# Side-chain changes in a minibinder against a MaoC-like domain-containing protein

The binder covers a surface of a MaoC-like domain-containing protein formed by a strand, neighbouring loops and parts of two helices. Hydrophobic side chains lie there alongside charged groups and exposed backbone. All structures and binding outcomes here are computed, not measured.

Target sequence: MKFNEFFVGQRFETDSIKVTKEKIMEFASEFDPQYMHLDEKKTQEGMFGGIIASGIQTLALTFKLWVEYGLYGEDVVAGTAMDNIRFIKPVYPDDELHVVVEVISLEDNRKNTGIVTVNLSTFNHTTQKVFEGNLSVIIKK

Starting binder, 64 residues: SFLKELIKKMLEEMEEKEFESVAELTAMQKEISEKIKEAGSPELERELSKIIKKKFKELKARNR

Binder helix 2 lies against target M1, E5, F7, Q10 and R11. Helix 3 follows target R11 to D15 and reaches Y69, G70 and L71. Every change is in the binder, and each mutant is built on the running best, initially the starting design.

## S33Y+K60H

The predicted verdict on S33Y+K60H is a loss. In helix 2, Y33 keeps serine's contact with target F7 and adds G9. In helix 3, H60 loses lysine's hydrogen bond to the target Y69 backbone, and F56 leaves target G70. These losses may outweigh the added packing.

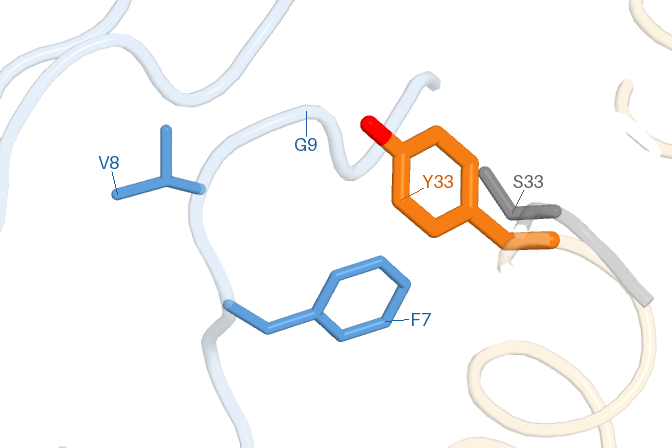
S33Y near target F7, V8 and G9, with the old side chain gray, the new one orange and target residues blue. Throughout, dashed lines are the polar contacts of just the one model drawn; a bond that most other predictions lack is treated as absent in the text.

## K37F+E45N+R46W+F56Q

This mutant is likely to bind far less avidly than the running best. It cannot be placed reliably on the target. Binder K37 and R46 only graze the surface, whereas E45 rests on target R11 and F56 on target Y69, G70 and L71. Removing that aromatic ring is a plausible but unisolated cause.

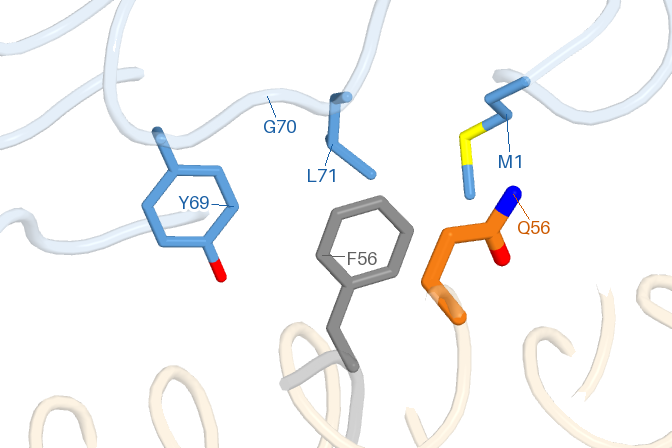
F56Q with target Y69, G70 and L71.

## Q29Y+F56Y

Q29Y+F56Y is modelled as a severely impaired binder, with no dependable binding position. The original Q29 hydrogen-bonds to target Q10 and the R11 backbone, an arrangement tyrosine is unlikely to reproduce. Y56 adds a hydroxyl to a packing ring. Either could be responsible.

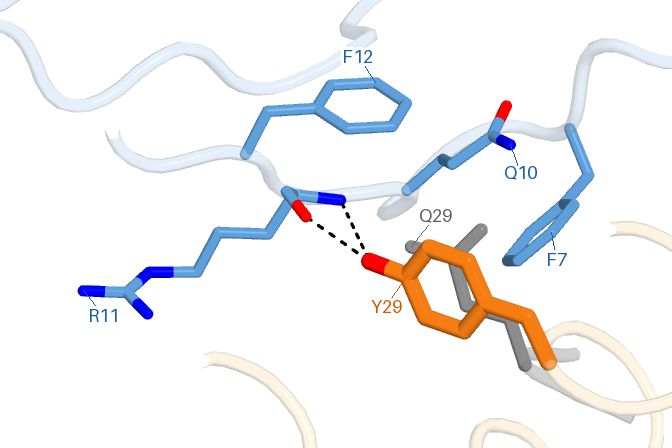
Q29Y with target F7, Q10, R11 and F12.

## E12K+A23S

Were the binder to take on E12K+A23S, the expected result would be improved binding. In helix 2, A23 simply rests against target E5. Serine keeps that contact and adds side-chain and backbone hydrogen bonds, while binder V22 also reaches E5. Position 12, in helix 1, makes no lasting contact, so serine seems the likelier contributor. Both changes are carried forward.

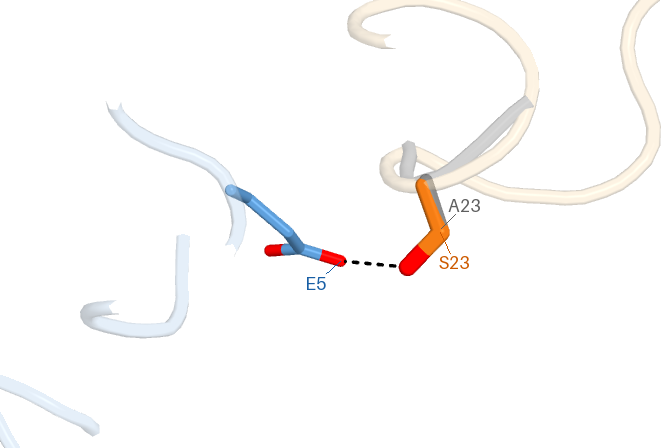
A23S beside target E5.

## T26L+S49Y

T26L+S49Y is predicted to make the binder much looser, and its placement becomes uncertain. In the running best, T26 touches target M1, while S49 hydrogen-bonds to target R11 and lies against E13. Tyrosine may be too bulky so close to the strand, though leucine could also contribute.

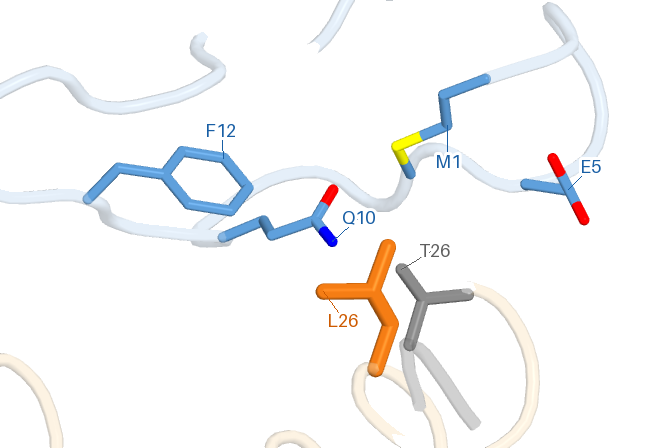
T26L with target M1, E5, Q10 and F12.

## Q29M+E45Q+I52S+K57F

Modelled with the target, this mutant appears far weaker. M29 adds packing against target F12 but forfeits both of glutamine's hydrogen bonds. S52 loses isoleucine's contact with F12, and F57 loses lysine's salt bridge to target D15. Q45 still touches target R11, but binder S49 no longer hydrogen-bonds to it. Extra nonpolar contact apparently cannot repay these losses.

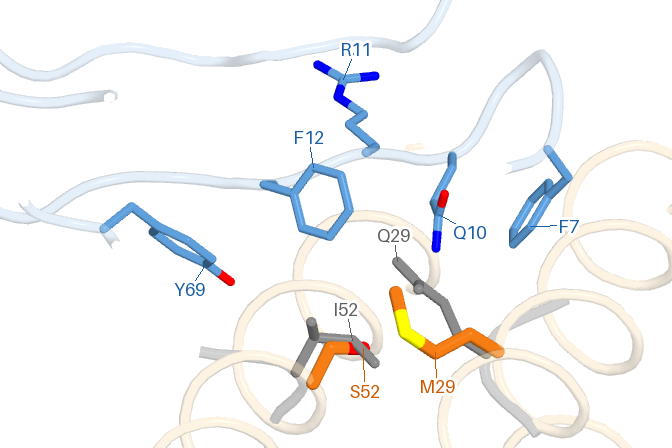
Q29M and I52S with target F7, Q10, R11 and F12.

## S23R+T26N+E47A+I52R

The computed verdict on these changes is a large loss, with no trustworthy complex. Binder E47 has no steady contact, but S23 bonds to target E5, T26 touches target M1 and I52 touches target F12. A charged arginine facing that phenyl ring is one possible cause.

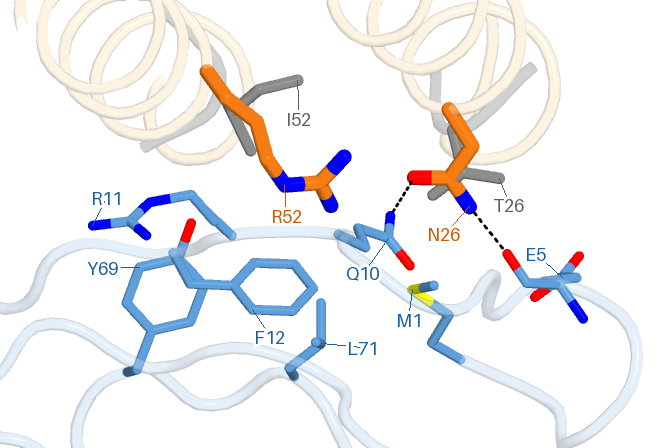
T26N and I52R near target M1, E5 and F12.

## K30S+K37H

K30S+K37H is expected to bind far less avidly than the running best. In helix 2, S30 still touches target F7, and H37 loses only a glancing contact with target G9. Lysine's long chain may cover the ring better, but the contacts do not explain so large a drop.

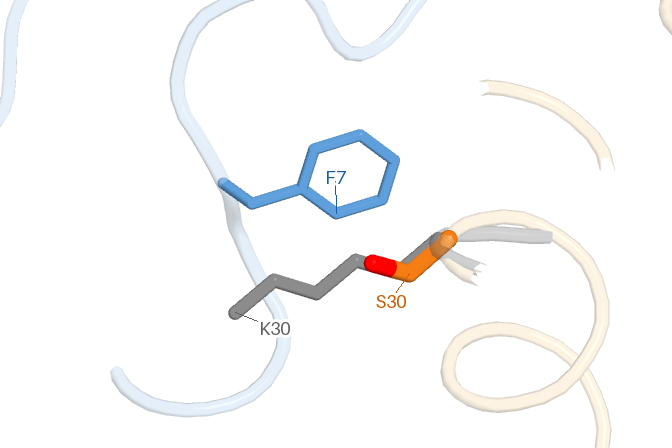
K30S beside target F7.

## K37R+S49M+K53R+F56S

This mutant is predicted to be an impaired binder. M49 trades a hydrogen bond to target R11 for packing along R11 to E13. R53 keeps the salt bridge to target D15 and adds a bond to the T14 backbone, while R37 makes no lasting contact. S56 only brushes target Y69 and L71, and binder V22 and S23 lose packing against target E5. The missing ring may outweigh the additions.

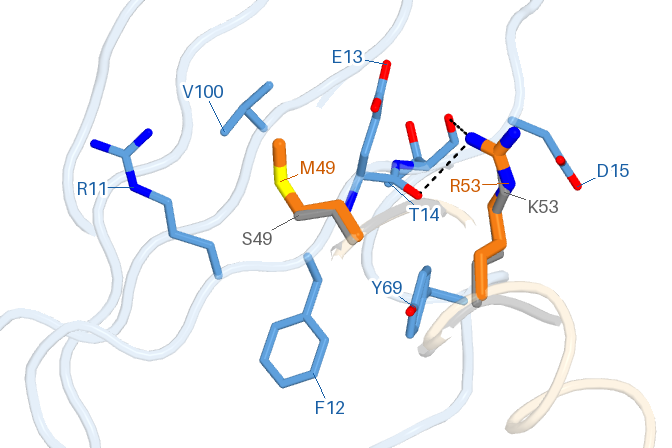
K53R and S49M with target R11 to D15 and Y69.

## T26M+E45N+R46D+S49T

With these changes, binding is computed to improve. The longer M26 keeps target M1 and reaches F12. T49 gives up serine's hydrogen bond but lies against target R11, F12 and E13. N45 largely withdraws from R11, while D46 replaces a like charge with a salt bridge to it.

Binder K53 gains packing against target D15 and K60 bonds to the target Y69 backbone, although V22 and S23 lose some contact with target E5. Better coverage of F12 and charge pairing with R11 plausibly share the credit. All four changes are carried forward.

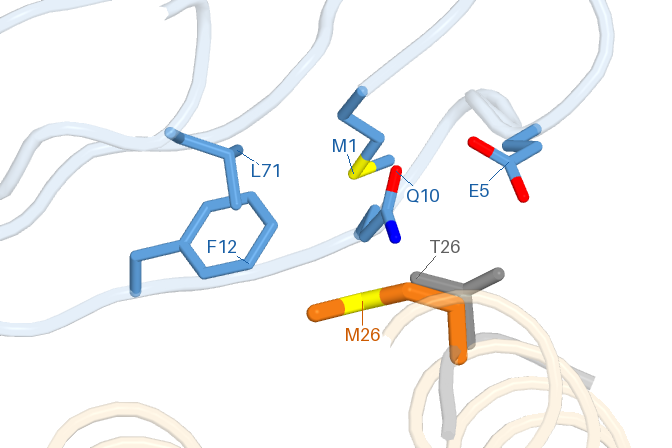
T26M with target M1, E5, Q10 and F12.

## K30M+K53Q

K30M+K53Q is predicted to give a looser binder than the running best. M30 still contacts target F7. Q53 hydrogen-bonds to target D15 and the E13 backbone, but loses lysine's salt bridge to D15 and its bond to the T14 backbone. A new bridge from binder K50 to target E13 apparently does not compensate.

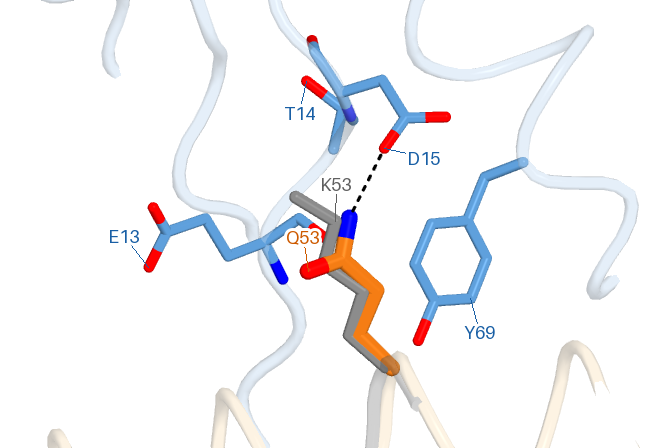
K53Q with target E13, T14, D15 and Y69.

## K30M+F56Y

In the model, K30M+F56Y seems a far weaker binder and has no well-defined placement. The changes alter side chains that lie against target F7 and Y69 to L71. Because K30M still allows a defined complex in the previous mutant, suspicion falls on tyrosine, whose hydroxyl may be costly to bury.

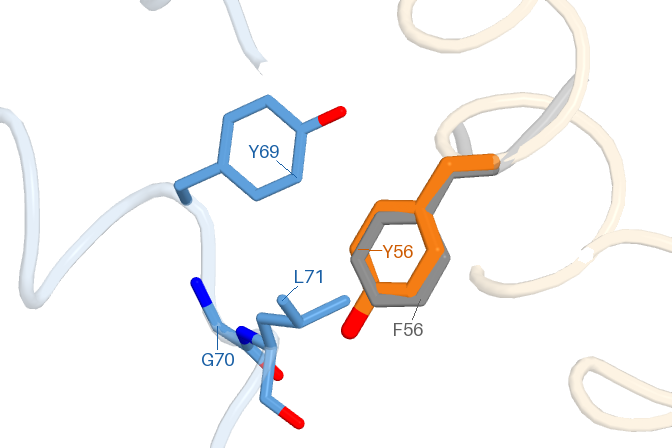
F56Y laid onto the earlier design's pose, with target Y69, G70 and L71.

## Q29S+I52F

Q29S+I52F registers as a predicted loss. The short S29 loses the hydrogen bonds to target Q10 and R11 and scarcely reaches F7. F52 keeps target F12 and adds L71, while binder M26 shifts from target F12 to E5, F6 and Q10. The larger ring seemingly cannot make up for glutamine's polar contacts.

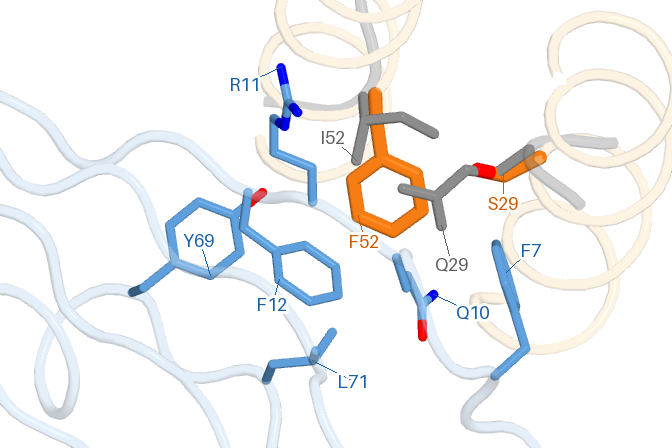
Q29S and I52F with target F7, Q10, R11, F12 and L71.

## P42E+R64Q

P42E+R64Q is expected to bind more avidly than the running best. In helix 3, P42 makes no steady contact, whereas E42 forms a salt bridge with target R11, joining binder D46. Position 64, in the terminal loop, stays free of the target, so the new charge pair is the likelier cause. Both changes are carried forward.

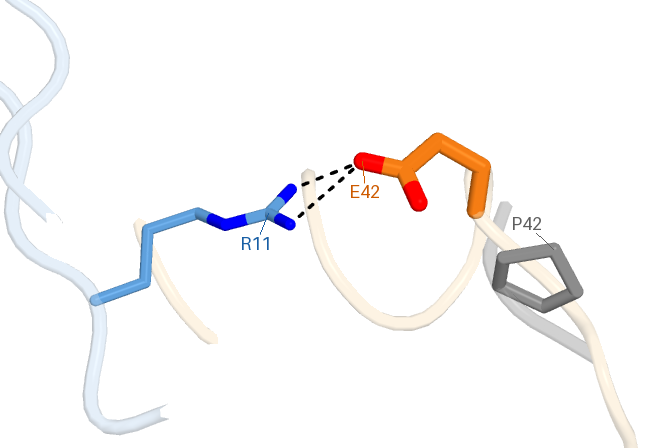
P42E beside target R11.

## S23Q+M26V+S33T+K53N

This mutant is modelled as a greatly impaired binder. Q23 still bonds to target E5, and T33 still touches target F7. The shorter V26 keeps target M1 but loses F12, and N53 retains only a hydrogen bond to target D15. Lost reach and charge probably both matter.

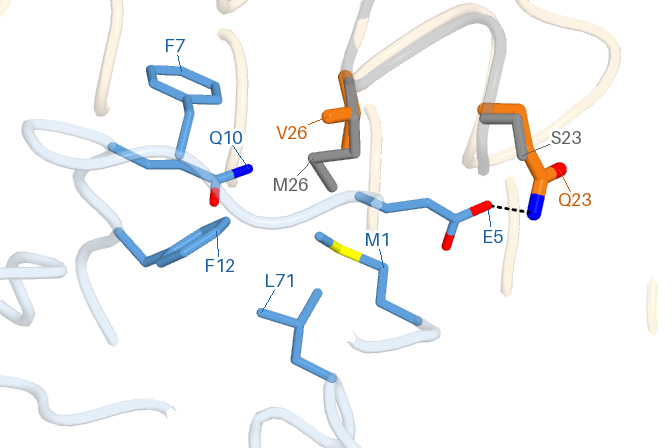
M26V and S23Q with target M1, E5, F7 and F12.

## K30E+F56Y

Adopting K30E+F56Y would bring a large predicted loss of binding, and no reliable complex emerges. E30 reverses a charge beside target F7, while Y56 again adds a hydroxyl near target Y69 to L71. Every mutant containing F56Y behaves this way, although none tests it alone.

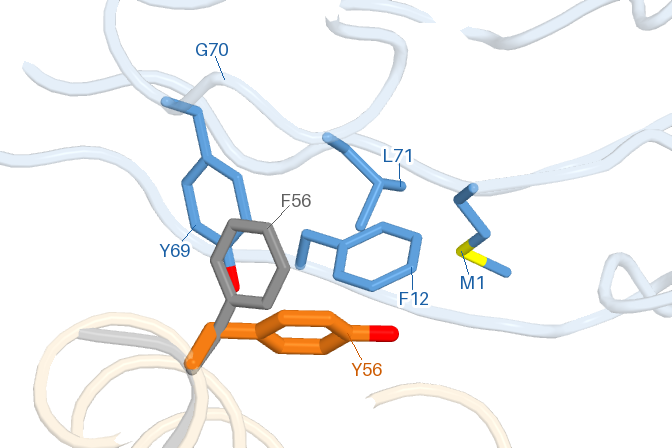
F56Y laid onto the earlier design's pose, with target M1, F12 and Y69 to L71.

## S23N+E42P

S23N+E42P is computed to loosen the binder greatly, leaving its position unresolved. P42 removes a salt bridge to target R11, and N23 replaces the serine bonded to target E5. Earlier designs dock with P42, so asparagine, or the combination, probably contributes.

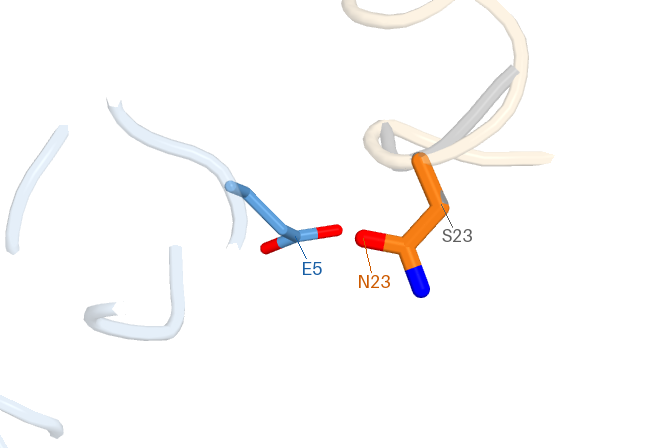
S23N laid onto the earlier design's pose, beside target E5.

## The final design and what the target favors

The best design carries E12K+A23S+T26M+P42E+E45N+R46D+S49T+R64Q. It is predicted to bind far better than the start, with a confidently modelled interface.

Final sequence: SFLKELIKKMLKEMEEKEFESVSELMAMQKEISEKIKEAGSEELNDELTKIIKKKFKELKARNQ

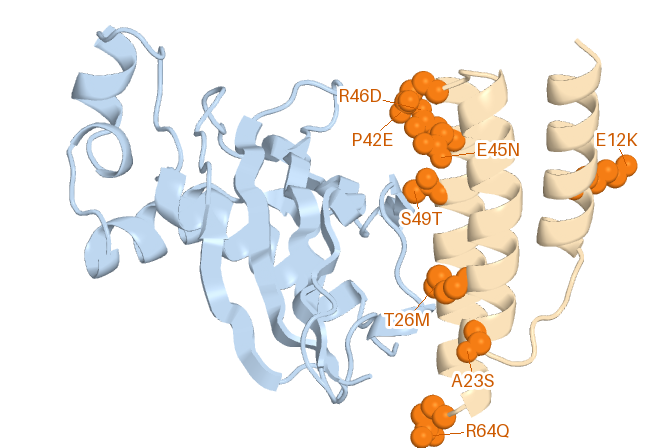
The final complex, with the target pale blue, the binder pale orange and side chains that differ from the start as orange spheres.

On binder helix 2, the predictions favor a small hydrogen-bond donor at 23 for target E5, methionine at 26 spanning target M1 and F12, glutamine at 29 for target Q10 and the R11 backbone, and lysine at 30 against target F7.

On helix 3, they favor acids at 42 and 46 for target R11, with threonine at 49 and isoleucine at 52 around target F12. Positive charges at 53 and 57 suit target D15, phenylalanine at 56 covers target Y69 to L71, and lysine at 60 reaches the Y69 backbone.

Because the changes come in groups, these preferences are inferences. The predictions disfavor mutants that replace Q29 or K30, put a polar residue at 52, neutralize 53, or exchange F56 for something more polar, even tyrosine.